# A minibinder against a carboxypeptidase regulatory-like domain-containing protein

The target is a carboxypeptidase regulatory-like domain-containing protein from Planctomycetota.

Target sequence: MVGMIMKRRNLPGVAAVLLLLTSGCSNGPFDIVSVSGDVLYEDGEPLPLGDYQIKFVPKVESPDGKSHARVATGIVGADGKIQSVTSYKYNDGLVVGEHAVYLKLAGGPNAKAAPVEYMRSKTTPLTVDVSASRQLAIRIPRP

Starting binder: LTVDVDEHGITITFPAEFKKEMGLEPVLPYANVYVDDKNNLGYDLDKDLPKKAKKEVKKAIKKGKKYYKKHYA

Predicted complex (target, then binder):
């Protein structure tokens, strides 16, 4: 067993990609950072869905009682990769801080892909903290 | 297209059949409906959505907005 997952030297283009991420320009009193990651079952398999959305409800306090961090929308592909996360401008990421995470699964068979408590902001046990890591590893128990 | 309404607004998703009909594959089309600081629903649509798809999304938003005001406002 060898630890060379990519079997390649460093990817020079990776640094250029980071330089192209200029999101988080101006969004009132909130710092917004780009994020990436995936949504998988705890066993590592993607949910048996096509594309779907997840919501990030910020737990960040309003600094002036008037400006409130916006609920963000994540678009998740069939492979479980997060394709974009939008708070204010397309794919700008998340407000820095803790968020509750819930799934927006279309009704019918898709509604059975996860436990029902994961589908509502008031019941979801999922949280992410965007201060320490910008790679989101969202794991869902099988229903 | 699929419309879901909750206390945080409206979620619009595009089923595979709709994406195929509108020529959106393999693209993940963007349609964000949000609650602003004044508790009003605003939206931001993918600028590259075809006119027909935008019409359907706006129609869905209108219906969802009525439901939202009745149940969550």
């Amino acid at each position: 067993m060898v630890g060379m997952i990519m079997k390649r030297r460093n990817l020079p283009g990776v640094a250029a990609v980071l330089l192209l991420l200029t999101s988080g320009c101006s969004n009132g009193p909130f710092d917004i950072v780009s994020v990436s990651g995936d949504v998988l079952y705890e066993d590592g398999e993607p949910l048996p869905l096509g594309d779907y959305q997840i919501k990030f409800v910020p737990k960040v306090e309003s600094p002036d009682g008037k400006s409130h961090a916006r609920v963000a929308t994540g678009i998740v592909g069939a492979d479980g990769k997060i394709q974009s996360v939008t708070s204010y401008k397309y794919n700008d990421g998340l407000v820095v801080g803790e968020h509750a995470v819930y799934l927006k699964l279309a009704g019918g068979p898709n509604a059975k892909a996860a436990p029902v408590e994961y589908m509502r902001s008031k019941t979801t046990p999922l949280t992410v903290d965007v201060s320490a890591s910008r790679q989101l590893a969202i794991r869902i128990p099988r229903p | 297209l699929t419309v879901d309404v909750d206390e945080h607004g409206i979620t619009i998703t595009f089923p595979a059949e709709f994406k195929k009909e509108m020529g959106l594959e393999p693209v993940l089309p963007y349609a964000n409906v949000y609650v602003d600081d004044k508790n009003n629903l605003g939206y931001d649509l993918d600028k590259d959505l075809p006119k027909k798809a935008k019409k359907e999304v706006k129609k869905a938003i209108k219906k969802g907005k009525k439901y939202y005001k009745k149940h969550y406002a």

All structures and binding outcomes here are computer predictions, not measurements.

## The binder's opening strands and nearby loops

Variant 1 introduced p.Glu7Arg and p.Leu28Ile into the starting binder and was predicted to weaken binding greatly. Loop residue Glu7 had hydrogen-bonded to target Ser121, while Leu28, in another loop, lay against target Asp51, Ile75 and Gln83. No reliable pose emerged, so either the charge reversal or the altered branching could have been responsible.

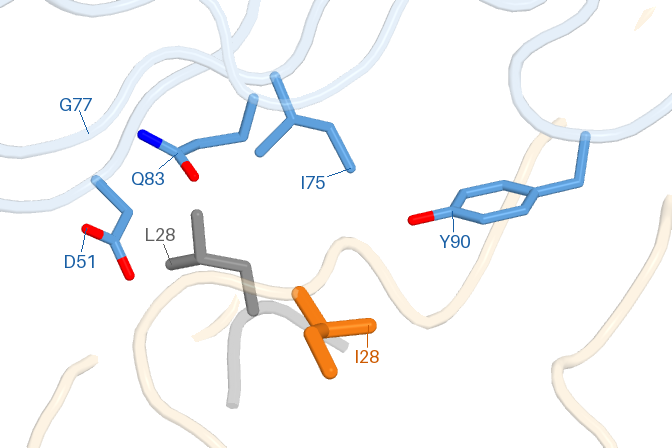
The p.Leu28Ile replacement, overlaid on the earlier pose near target Asp51, Ile75 and Gln83, with the old side chain gray, the new one orange and target residues blue. Each close-up shows one of several predicted models, with close polar atoms joined by dashes; the text counts only contacts that most of the models share.

Variant 2 combined p.His8Met, p.Thr11His and p.Tyr30Phe. Predicted binding weakened sharply. Loop residue His8 had nestled against target Val57, Val71 and Tyr102 and hydrogen-bonded to Ser121, a combination methionine is poorly equipped to supply. Thr11, on strand 2, had touched target Gln53 and Lys104, and loop residue Tyr30 had met target Thr86 and Tyr90. The new complex was too uncertain to separate these effects.

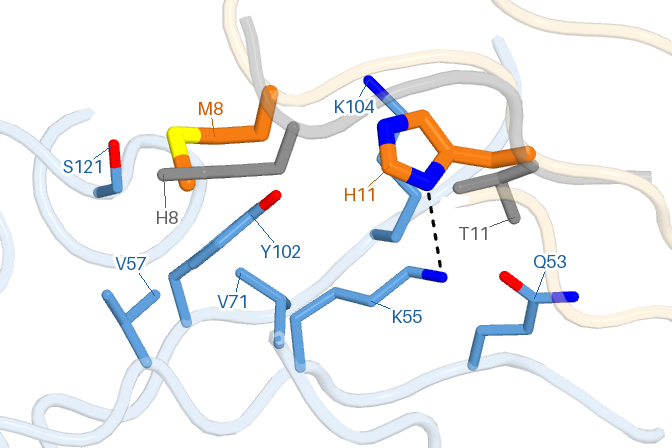
The p.His8Met and p.Thr11His replacements with target Val57, Val71, Tyr102 and Lys104.

With p.Asp6Thr and p.Thr11Pro, variant 3 was expected to bind much more weakly. Threonine could not keep the salt bridge from loop residue Asp6 to target Lys104, and proline, lacking a backbone NH, may have distorted strand 2 beside Ile12, whose backbone bonded to target Gln53. No dependable pose was available to check either idea.

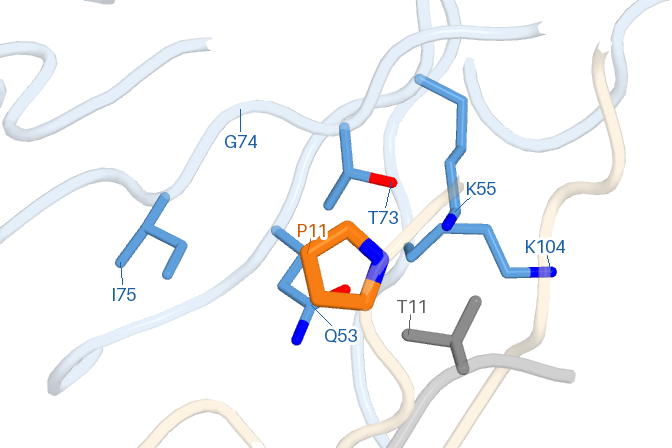
The p.Thr11Pro replacement, overlaid on the earlier pose near target Gln53, Lys55 and Lys104.

Variant 4 carried p.Thr13Ile and p.Leu41Ile, which together were predicted to strengthen binding. On strand 2, Thr13 had made no lasting contact, whereas the more hydrophobic Ile13 reached target Ala106. Position 41, on strand 4, stayed clear of the target. Binder Leu28 also gained a backbone hydrogen bond to target Asp51 while leaving Gln83. The new nonpolar contact may have helped, though it was not tested alone. This became the best design so far.

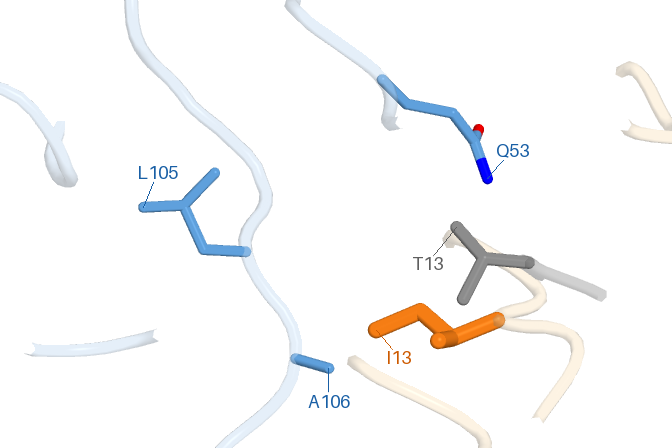
The p.Thr13Ile replacement with target Gln53, Leu105 and Ala106.

## The acidic side chains and their surroundings

Variant 5 added p.Asp4Asn, p.Glu7Trp and p.Leu28Lys to that design. Modelled binding became far weaker, with no trustworthy pose. Asparagine removed the charge that paired Asp4, on strand 1, with target Lys104. Tryptophan put a bulky ring where Glu7 had bonded to target Ser121, and lysine brought a charge to a site partly lined by target Tyr52 and Ile75.

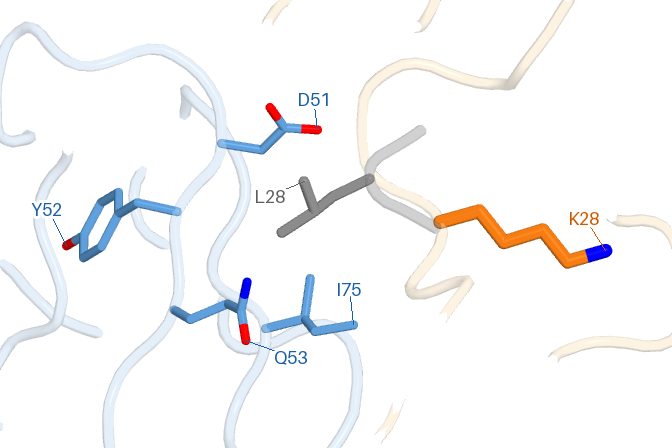
The p.Leu28Lys replacement, overlaid on the earlier pose near target Asp51, Tyr52, Gln53 and Ile75.

In variant 6, p.Asp6Phe and p.Asp37Gln were predicted to weaken binding severely. Phenylalanine could reproduce neither Asp6's hydrogen bond to target Tyr102 nor its salt bridge to Lys104. Loop residue Asp37 had rested on target Ser67 and bonded to the His68 backbone, which may suit a short carboxylate. The variant's own placement was unresolved.

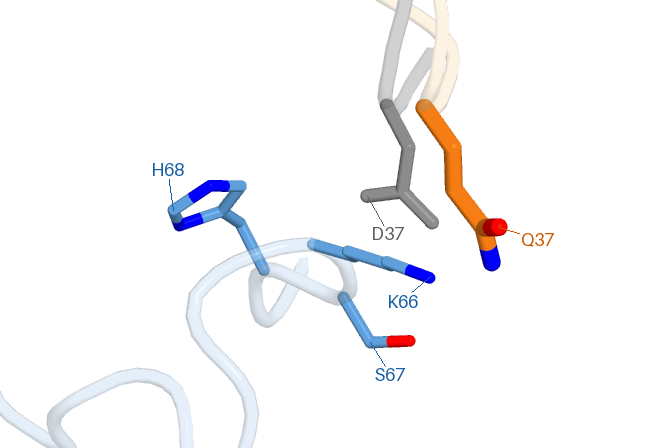
The p.Asp37Gln replacement, overlaid on the earlier pose near target Lys66, Ser67 and His68.

Variant 7 brought together p.Asp4Tyr, p.Ile13Thr and p.Pro26Thr, and predicted binding weakened. Tyr4 lay against target Lys104 and Ala106 but made no salt bridge. The restored Thr13 left target Ala106 and only grazed Gln53, while loop position 26 lost its faint touch on target Asp51. Binder Leu28's backbone bond also disappeared. The ring's packing apparently did not offset these losses.

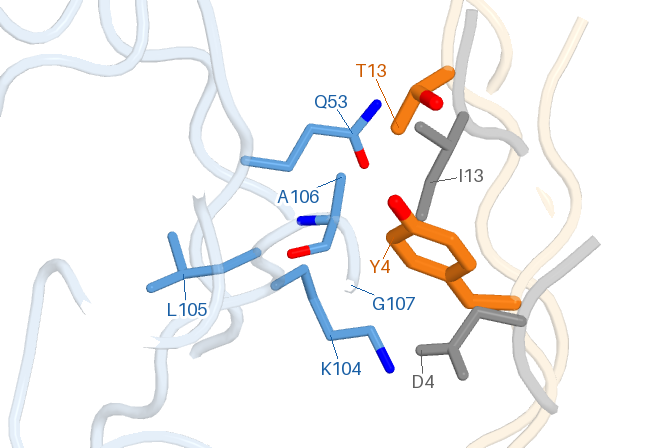
The p.Asp4Tyr and p.Ile13Thr replacements with target Gln53, Lys104 and Ala106.

For variant 8, with p.His8Ala, p.Ile13Glu and p.Tyr30Ile, the prediction was much weaker binding. Alanine was probably too small to fill His8's place against target Val57, Val71 and Tyr102. Glutamate set a charge where Ile13 had met target Ala106, and position 30 lost the ring that had lain against target Tyr90. Without a credible pose, these explanations remained tentative.

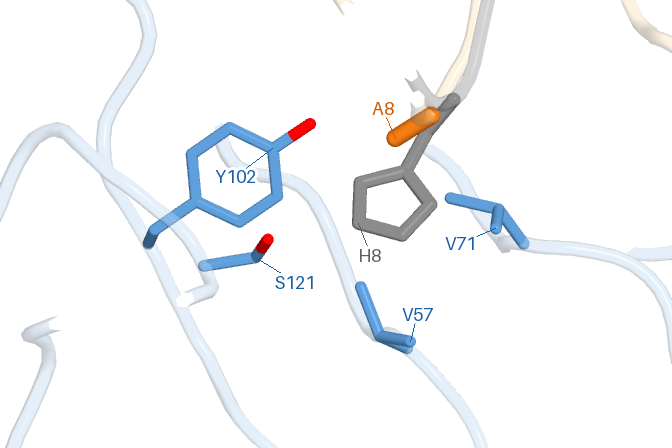
The p.His8Ala replacement, overlaid on the earlier pose near target Val57, Val71, Tyr102 and Ser121.

Variant 9 paired p.Glu7Ser with p.Asp37Glu and was predicted to weaken binding. The shorter Ser7 no longer bonded to target Ser121. Glu37 kept its charge but lost the hold on target Ser67 and the His68 backbone, merely brushing His68 and Arg70. Side-chain length therefore seemed to matter in one or both loops.

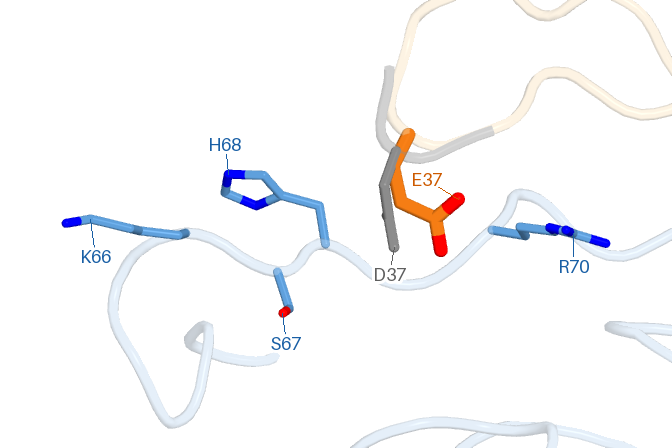
The p.Asp37Glu replacement with target Ser67, His68 and Arg70.

## The surfaces around target Ile75, Lys55 and Tyr90

Variant 10 made the loop replacements p.Val27Thr, p.Asp46Asn and p.Asp48Asn. Predicted binding strengthened. Val27 had only skimmed target Asp51, whereas Thr27 settled against target Ile75 and Gln83, a mixed surface plausibly suited to its methyl and hydroxyl groups. Positions 46 and 48 lost their charges, with no steady target contact before or after. Binder Pro29 gained contact with target Tyr90, while binder Ile13 and Leu28 loosened from target Ala106 and Asp51, respectively. All these replacements were carried forward in the new best design so far.

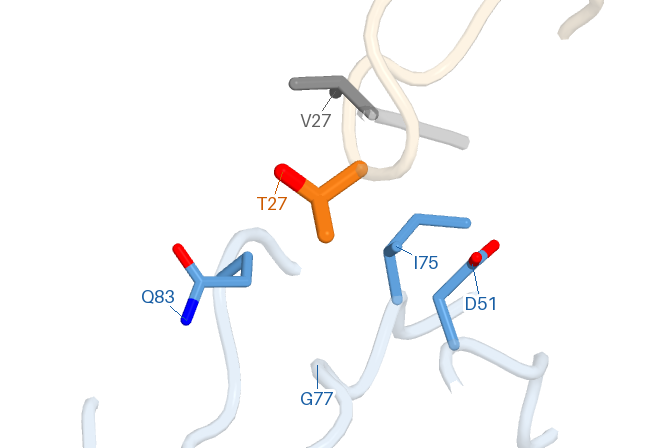
The p.Val27Thr replacement with target Asp51, Ile75 and Gln83.

Variant 11 added p.Thr11Asp and p.Ala31Val and was predicted to strengthen binding. Thr11 had by then been hydrogen-bonding to target Lys55 and touching Lys104. Asp11 formed salt bridges with both, suggesting that a carboxylate suited this positive patch better than a hydroxyl. Val31, on strand 3, lightly touched target Tyr90, which alanine had not reached, and binder Tyr30 gained a backbone hydrogen bond to that tyrosine. Both replacements were kept, making this the best design so far.

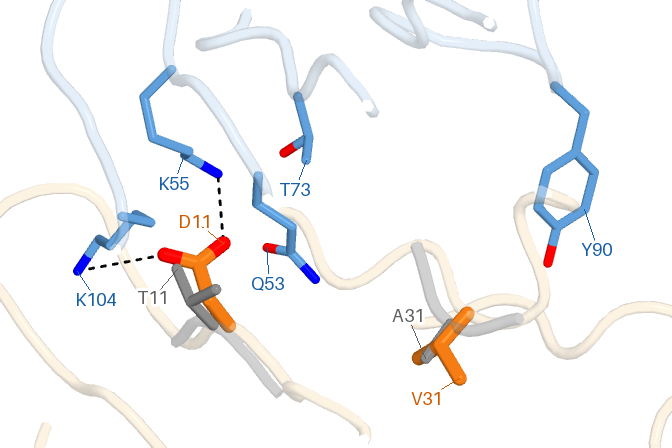
The p.Thr11Asp and p.Ala31Val replacements with target Lys55, Lys104 and Tyr90.

Variant 12 tried p.Ile12Val, p.Thr27Val and p.Leu28Met, and weaker binding was predicted. Local contacts did not explain this: Val12 kept the backbone bond to target Gln53, Val27 still met target Asp51, Ile75 and Gln83, and Met28 grazed Ile75 as leucine had. Farther away, however, binder Tyr30, Asn32 and Asp44 lost interactions with target Tyr90, suggesting an indirect effect.

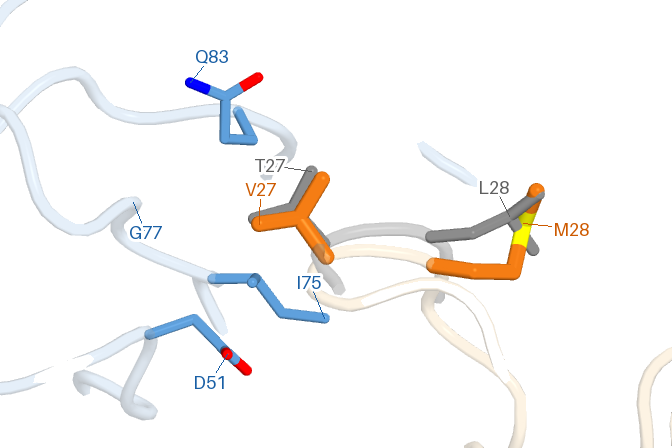
The p.Thr27Val and p.Leu28Met replacements with target Asp51, Ile75 and Gln83.

In variant 13, p.Ile13Asn and p.Pro29His weakened predicted binding drastically. Ile13 had been only lightly touching target Gln53 and Ala106, while Pro29 had leaned on target Tyr90. Histidine may have removed useful loop rigidity, or the polar asparagine may have unsettled strand 2. The pose was too doubtful to tell.

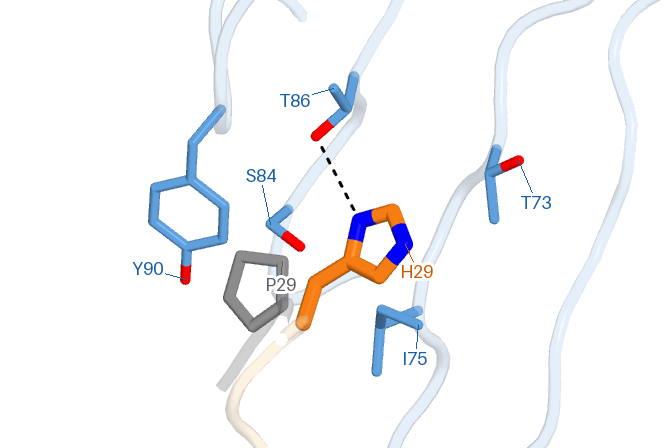
The p.Pro29His replacement with target Ile75, Thr86 and Tyr90.

Variant 14, carrying p.Asp11Asn and p.Asp44Ala, was expected to bind far more weakly and had no convincing pose. Asparagine resembles aspartate in shape but cannot form salt bridges with target Lys55 and Lys104. Asp44, on strand 4, had bonded to target Tyr90 through its backbone, which alanine retains. Lost charge at position 11 was thus the simpler, though unproven, explanation.

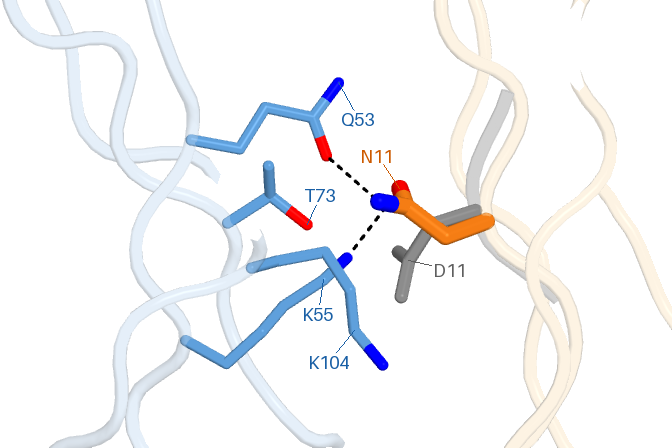
The p.Asp11Asn replacement with target Lys55 and Lys104.

Variant 15 introduced p.Tyr30Met and p.Asn46Met, and a large weakening of binding was predicted. Both original residues had made backbone hydrogen bonds to target Tyr90, and Asn46 had come to rest against it too. Flexible methionines might have failed to hold these loops in shape, although no reliable structure showed how.

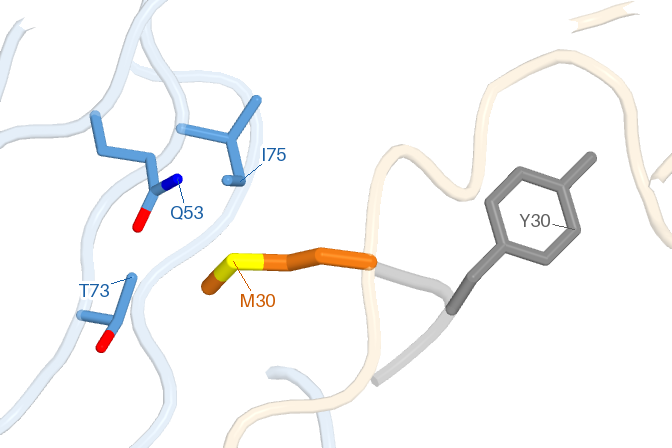
The p.Tyr30Met replacement with target Gln53, Thr73 and Ile75.

## The target's lysine patch and Tyr90

With p.Asp4Ala and p.Asp11Met, variant 16 was predicted to weaken binding greatly. Asp4 had paired with target Lys104, and Asp11 with both Lys55 and Lys104. Nonpolar side chains could not sustain that charge pairing, which may explain why no well-defined complex emerged.

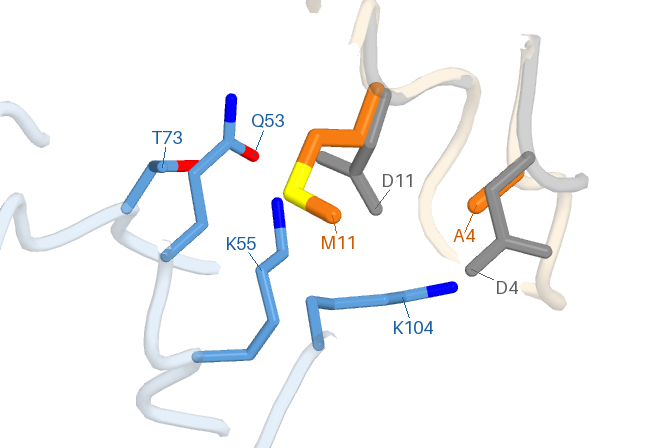
The p.Asp4Ala and p.Asp11Met replacements, overlaid on the earlier pose near target Lys55 and Lys104.

Variant 17 combined p.Asp11Gly and p.Tyr30Met. Computed binding weakened steeply, and the binder shifted on the target. Gly11 made no salt bridges and only skimmed target Gln53 and Lys104, while Met30 left target Tyr90 for a faint contact with Asp51. Binder Ile12 lost its backbone bond to target Gln53, and binder Thr27 left target Asp51 and Ile75. The altered positions seemed to have helped anchor the wider interface.

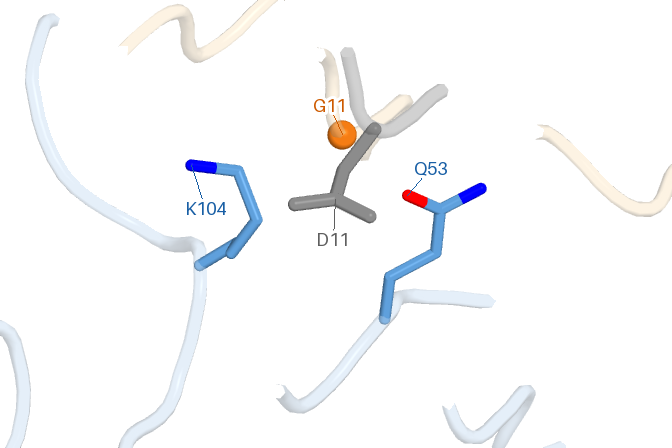
The p.Asp11Gly replacement, with the earlier binder overlaid on the new pose near target Gln53 and Lys104.

In variant 18, p.Val31Gly and p.Asn46Asp were predicted to weaken binding markedly. Neither new residue kept contact with target Tyr90, and binder Tyr30 and Asn32 lost their interactions with it as well. Glycine may have loosened strand 3, or the restored negative charge may have disfavored the loop's close approach.

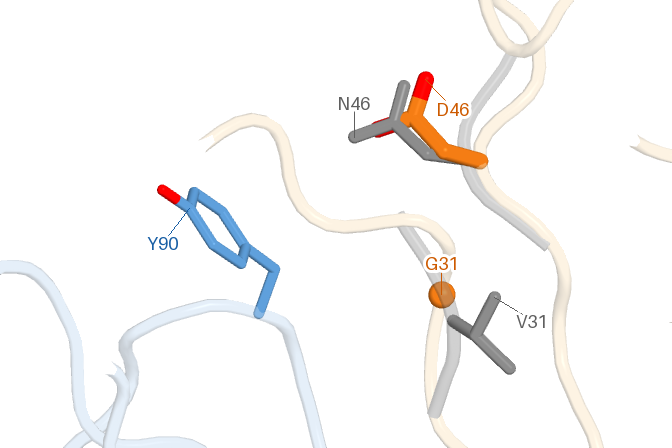
The p.Val31Gly and p.Asn46Asp replacements with target Tyr90.

## What the target asks of a binder

Variant 11 was the best design overall, with a confidently modelled interface and much stronger predicted binding than the starting binder. It carried p.Thr11Asp, p.Thr13Ile, p.Val27Thr, p.Ala31Val, p.Leu41Ile, p.Asp46Asn and p.Asp48Asn.

Final binder: LTVDVDEHGIDIIFPAEFKKEMGLEPTLPYVNVYVDDKNNIGYDLNKNLPKKAKKEVKKAIKKGKKYYKKHYA

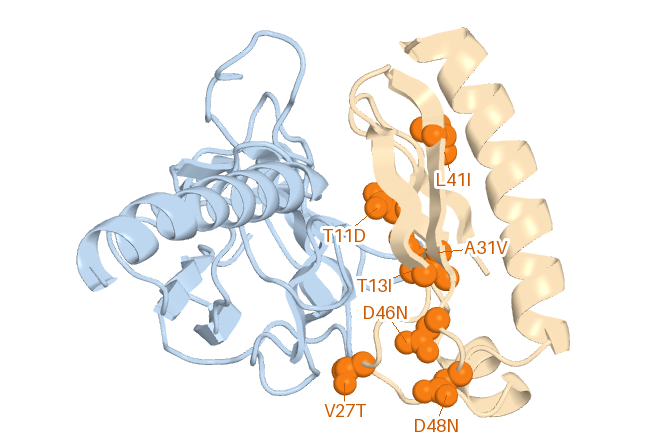
The final complex, with the target pale blue, the binder pale orange and the side chains that differ from the start as orange spheres.

The predictions favored aspartates at binder positions 4, 6 and 11, facing target Lys104 and, for position 11, Lys55. Beside them, they favored His8 against target Val57, Val71 and Tyr102, and Glu7 long enough to reach target Ser121. Short, acidic Asp37 suited the target's His68 backbone. Binder Ile12's backbone bond to target Gln53, Lys19's salt bridge to target Asp51 and Tyr34's contact with target Arg70 also persisted.

Elsewhere, the favored arrangement placed binder Thr27 against target Asp51, Ile75 and Gln83. It gathered binder Pro29, Tyr30, Val31, Asn32, Asp44 and neutral Asn46 around target Tyr90, partly through backbone hydrogen bonds.

Because replacements always came in groups, each individual preference remained an inference. Taken together, the predictions argued against neutralizing the lysine-facing aspartates, replacing His8 or Tyr30, putting polar side chains at position 13, placing proline or glycine in the contacting strands, and disturbing the loops around target Tyr90.